The target was a GCN5-related N-acetyltransferase from Bacilli.

Target sequence: MISFRNISRKDISKVSNLRMLLLNNPNSHYGSNNVEELNTIQNAFCDWLKINIENTNINIVISMNDEGVLTSMGIGIIDNRAPIKGSLSGKVGWISSLIVHPDFQNNGLGKETLAHLIEWFSEKSVNKITLQSTEHGEKLYEKMGFNKSIENTFIKEC

Starting nanobody sequence, numbered sequentially along the chain: EVQLVESGGGLVQPGGSLTLSCAASGSTIIVYDVAWYRQAPGKKRELVAGITALGSTSYMDSVKGRFTISRDNAKNSVYLQMNSLRAEDTAVYYCAAESIFREKPLLYWGQGTLVTVSS

All structures and binding outcomes described here were computational predictions, and none was measured in an assay.

## Mutant 1: position 101

Phe101Leu, in the binder's CDR3, was predicted to bind better and was carried forward. Leucine gave up phenylalanine's contact with target Leu21, but still lay against the target's Asn17, Leu18, Leu70 and His101 and kept the backbone hydrogen bond with Leu70. Binder Glu103 also gained contact with target Lys14, so the smaller hydrophobic side chain may have let the loop settle more comfortably.

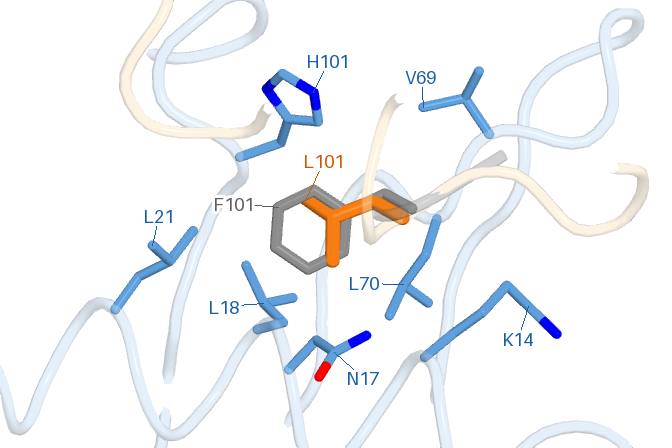
Phe101Leu, with the old side chain gray, the new one orange, and target residues including Leu18, Leu21 and Leu70 blue. These views use one predicted model apiece and draw its polar contacts as dashes; the discussion ignores those that don't recur across predictions.

## Mutant 2: positions 54, 100 and 102

Leu54Tyr/Ile100Glu/Arg102Ser was predicted to be very harmful, and no reliable complex emerged. In the parent sequence, Leu54 touched target Met20, Ile100 touched target Asn17, and Arg102 contacted target Val69 while hydrogen-bonding to the target's Glu67 backbone. No single mutation could be blamed.

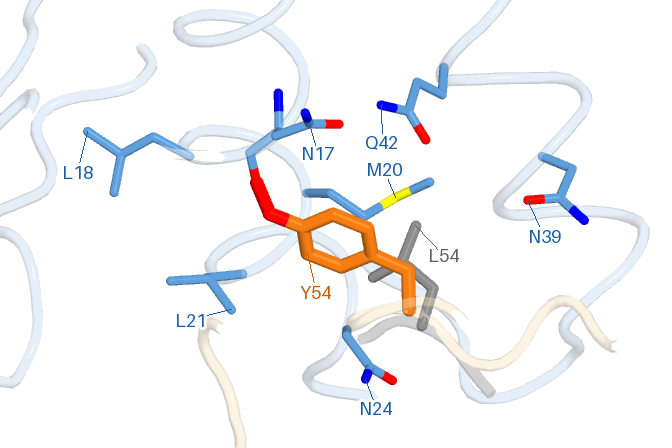
Leu54Tyr, with target Met20, Leu21 and Asn24.

## Mutant 3: positions 30, 102 and 103

Ile30Val/Arg102Ile/Glu103Arg was predicted to bind far worse, leaving its placement uncertain. Binder Ile30 had only grazed target Leu21, whereas Glu103 had formed a salt bridge with target Lys10 and touched Lys14. Reversing the charge beside these lysines plausibly hurt, although either accompanying mutation could have contributed.

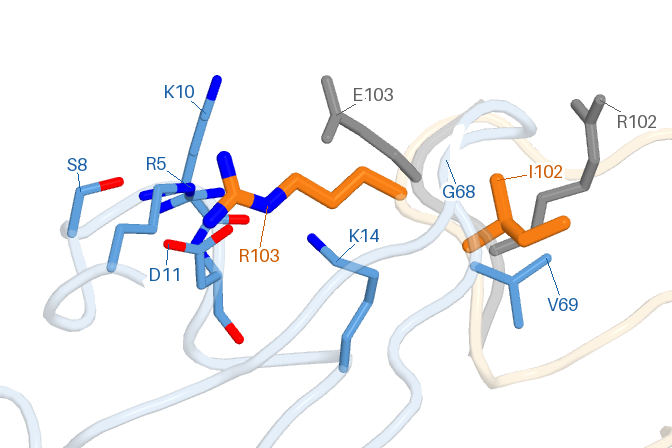
Glu103Arg and Arg102Ile overlaid on the parent pose, with target Lys10, Lys14 and Val69.

## Mutant 4: position 31

With Val31Leu in CDR1, predicted binding was worse. Valine had rested against target His101 and Pro102; leucine kept His101 but exchanged Pro102 for Leu21. Binder Thr28 also lost its contact with target Pro102 and its backbone hydrogen bond to target Asp103, suggesting that the longer side chain displaced the loop.

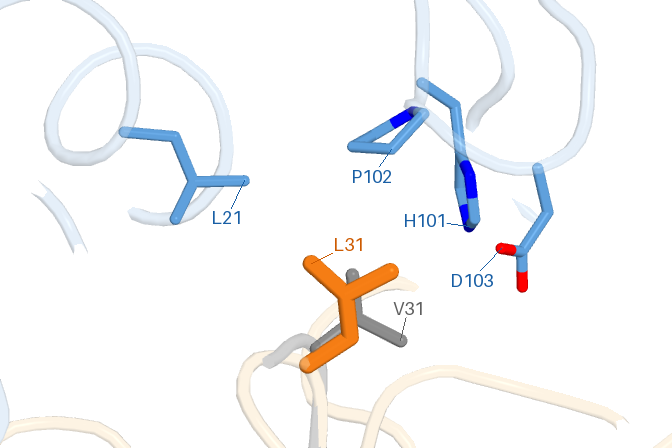
Val31Leu, with target Leu21, His101, Pro102 and Asp103.

## Mutant 5: position 103

Glu103Asp was predicted to be severely harmful and gave no dependable binding geometry. Besides meeting the target's Lys10 and Lys14, glutamate had made a backbone hydrogen bond with target Gly68 and sat near negatively charged target Asp11. Aspartate preserved the charge but was one carbon shorter, so reach probably mattered.

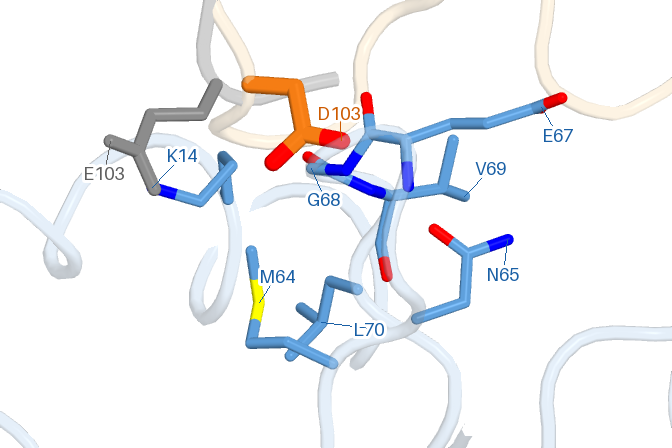
Glu103Asp overlaid on the parent pose, with target Lys14, Met64 and Gly68.

## Mutant 6: position 100

The Ile100His mutant was predicted to bind worse. Histidine still touched target Asn17, but isoleucine's backbone hydrogen bond to that residue disappeared. Binder Leu101 lost target His101, and binder Glu103 traded target Lys14 for Met64. A new hydrogen bond from binder Thr28 to target Asp103 apparently could not offset the disturbance in CDR3.

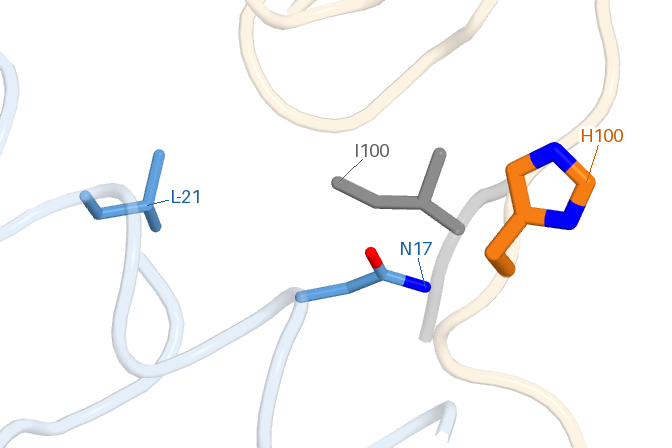
Ile100His, with target Asn17 and Leu21.

## Mutant 7: position 100

Ile100Asp made predicted binding far worse, and the binder could not be placed with confidence. Isoleucine had offered a nonpolar surface to target Asn17. A short, charged side chain, costly to strip of water, was probably a poor substitute against this helix.

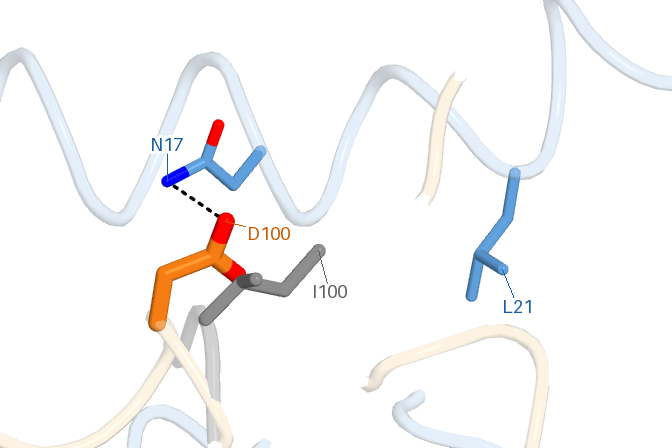
Ile100Asp, with target Asn17 and Leu21.

## Mutant 8: position 56

Ser56Phe, in CDR2, was predicted to be harmless but no improvement, so serine stayed. Its hydrogen bond to target Asn39 gave way to ring packing against target Val35 and Asn39, perhaps an even trade.

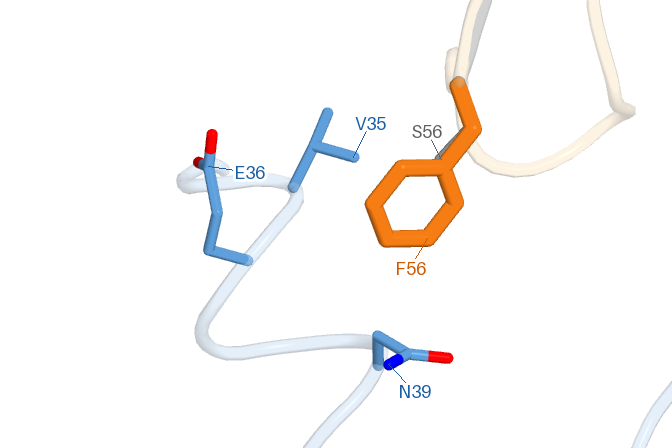
Ser56Phe, with target Val35, Glu36 and Asn39.

## Mutant 9: position 101

Leu101Asn was predicted to bind much worse, with no trustworthy model of the complex. Asparagine was close to leucine in size, but its polar amide was presumably ill suited to the hydrophobic surface of target Leu18 and Leu70.

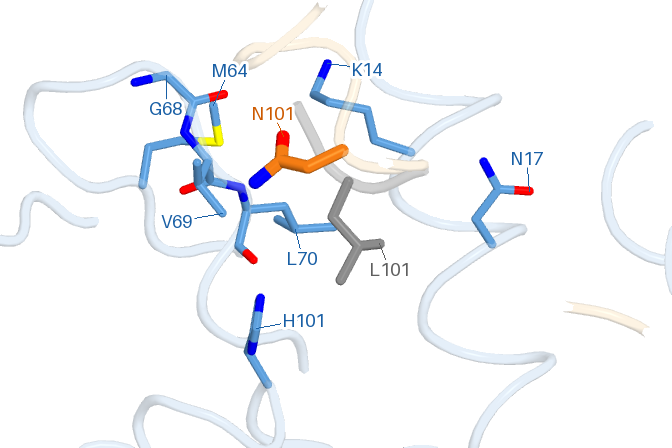
Leu101Asn overlaid on the parent pose, with target Asn17, Leu70 and His101.

## Mutant 10: position 27

In CDR1, Ser27Tyr was predicted to be harmful. Serine had hydrogen-bonded to target Asp103, whereas tyrosine merely leaned against it. Binder Thr28 gained a hydrogen bond to that aspartate but lost contact with target Pro102. A small hydrogen-bond donor seemed to fit better than a bulky ring.

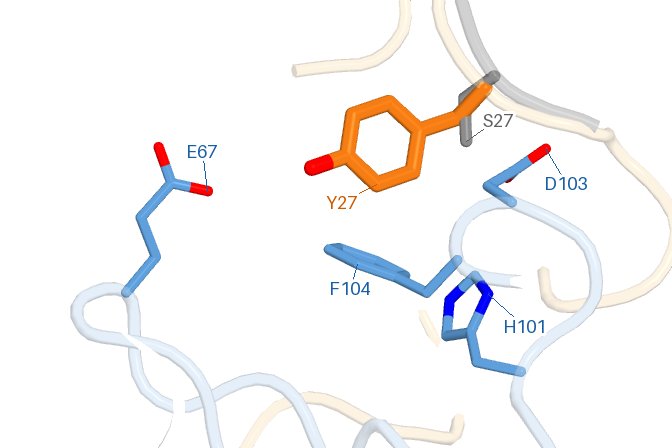
Ser27Tyr, with target His101, Asp103 and Phe104.

## Mutant 11: position 101

For Leu101Lys, the prediction was far worse binding, without a credible docked arrangement. Lysine would have brought a charge to the site where leucine met target Leu18 and Leu70. Like asparagine, it pointed to a need for a nonpolar side chain here.

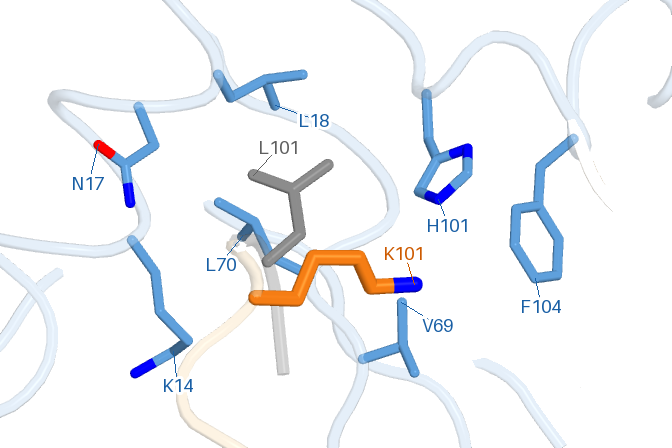
Leu101Lys overlaid on the parent pose, with target Lys14, Leu18 and Leu70.

## Mutant 12: position 54

Leu54Gly was predicted to be very harmful, and the binding mode became uncertain. Glycine removed the side chain that had touched target Met20 and may also have made CDR2 more flexible. Either effect could have contributed.

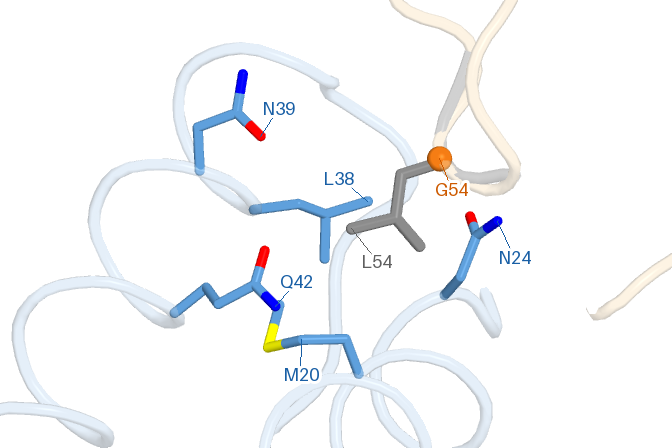
Leu54Gly overlaid on the parent pose, with target Met20, Asn24 and Leu38.

## Mutant 13: position 104

Lys104Ser left predicted binding essentially unchanged and was not kept. Neither side chain made a lasting contact with the target, which probably explained the tolerance at this CDR3 position.

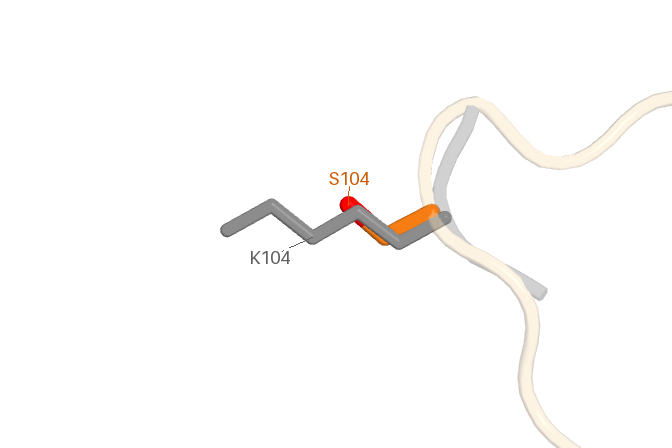
Lys104Ser, with no target residue near enough to be drawn.

## Mutant 14: position 56

Ser56Leu was predicted to bind about as well as the parent sequence, which was retained. Leucine replaced the hydrogen bond to target Asn39 with a nonpolar contact to target Val35. As with phenylalanine, a new contact did not amount to a net gain.

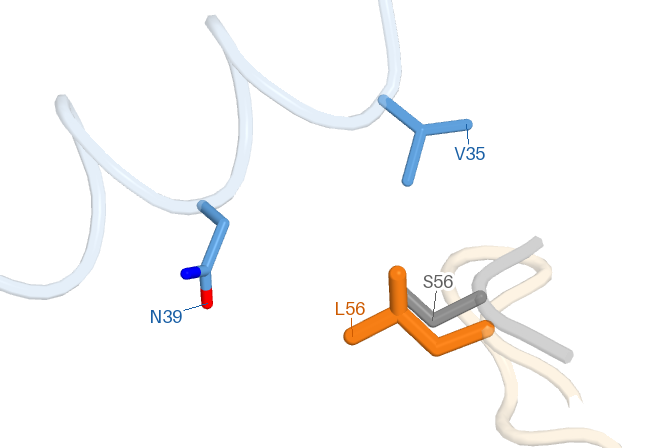
Ser56Leu, with target Val35 and Asn39.

## Mutant 15: position 99

Ser99Asp, in CDR3, was predicted to be helpful and entered the parent sequence. Serine had made no consistent target contact, and aspartate only brushed target Val69. The contacts did not explain the improvement.

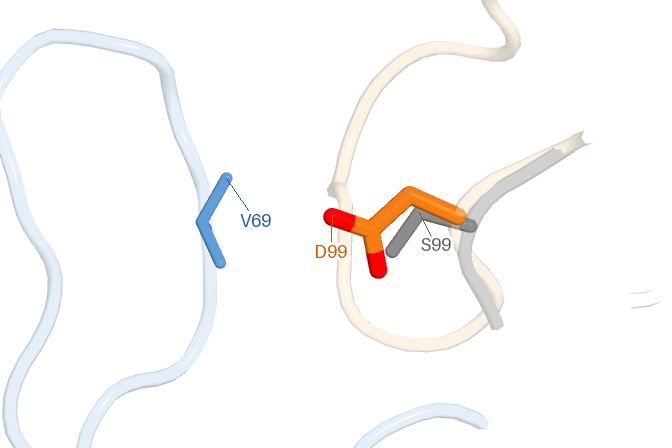
Ser99Asp, with target Val69.

## Mutant 16: positions 28, 30 and 54

Thr28Asn/Ile30Met/Leu54Ile was predicted to bind better, and all three mutations were kept. Asn28 preserved threonine's contact with target Pro102 and backbone hydrogen bond to target Asp103, adding a further hydrogen bond to that aspartate. Met30 settled against target Pro102, whereas isoleucine had skimmed target Leu21. Ile54 contacted target Asn24 and Leu38 in place of Met20. Both hydrogen bonding and nonpolar packing may have helped, but no mutation was tested alone.

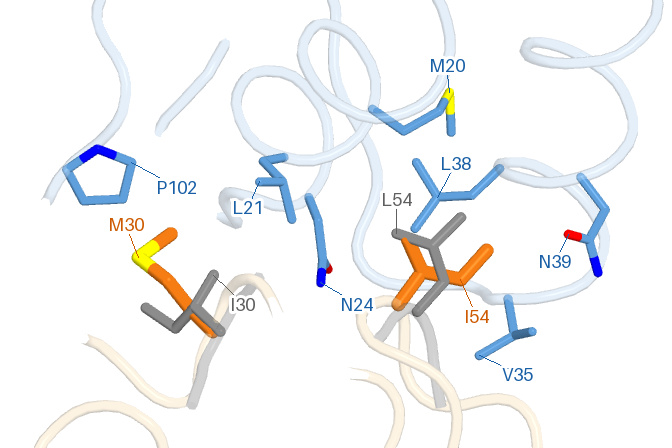
Leu54Ile and Ile30Met, with target Met20, Asn24, Leu38 and Pro102.

## What the predictions favored

The best design combined Thr28Asn/Ile30Met/Leu54Ile/Ser99Asp/Phe101Leu. It was predicted to bind far better than the starting nanobody, with a confidently modelled interface.

Final sequence: EVQLVESGGGLVQPGGSLTLSCAASGSNIMVYDVAWYRQAPGKKRELVAGITAIGSTSYMDSVKGRFTISRDNAKNSVYLQMNSLRAEDTAVYYCAAEDILREKPLLYWGQGTLVTVSS

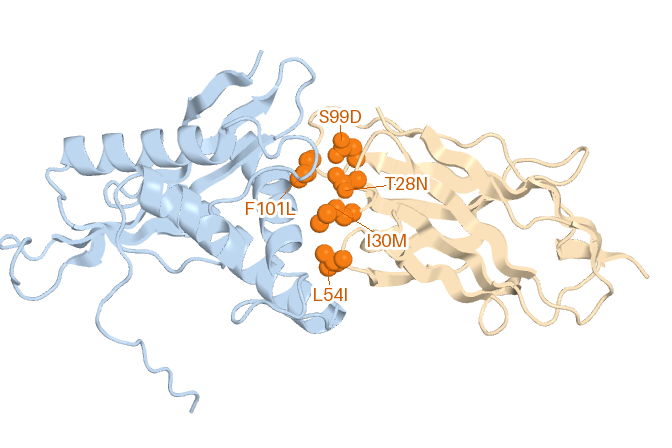
The whole final complex, with the target pale blue, the binder pale orange and side chains that differ from the start as orange spheres.

In CDR3, the predictions favored hydrophobic side chains supported by backbone hydrogen bonds: isoleucine at 100 against target Asn17, and leucine, ahead of phenylalanine, at 101 against target Leu18 and Leu70. At binder position 103 they favored glutamate beside target Lys14 and Gly68. Its salt bridge to target Lys10 was absent from the final model, so that interaction appeared dispensable. Binder Arg102 remained against target Val69 but was never changed alone.

In CDR1, they favored a small hydrogen-bond donor at 27 for target Asp103 and compact valine at 31 for target His101 and Pro102, with binder Asn28 and Met30 supported only as part of a combination. In CDR2, a branched hydrophobic residue suited position 54. Aspartate at binder position 99 was preferred for unclear reasons, while positions 56 and 104 tolerated the substitutions tried.

The changes to avoid in the binder, according to these predictions, were polar or charged residues at 100 and 101, a shorter acid or possibly a positive charge at 103, extra bulk at 27 or 31, and removal of the side chain at 54.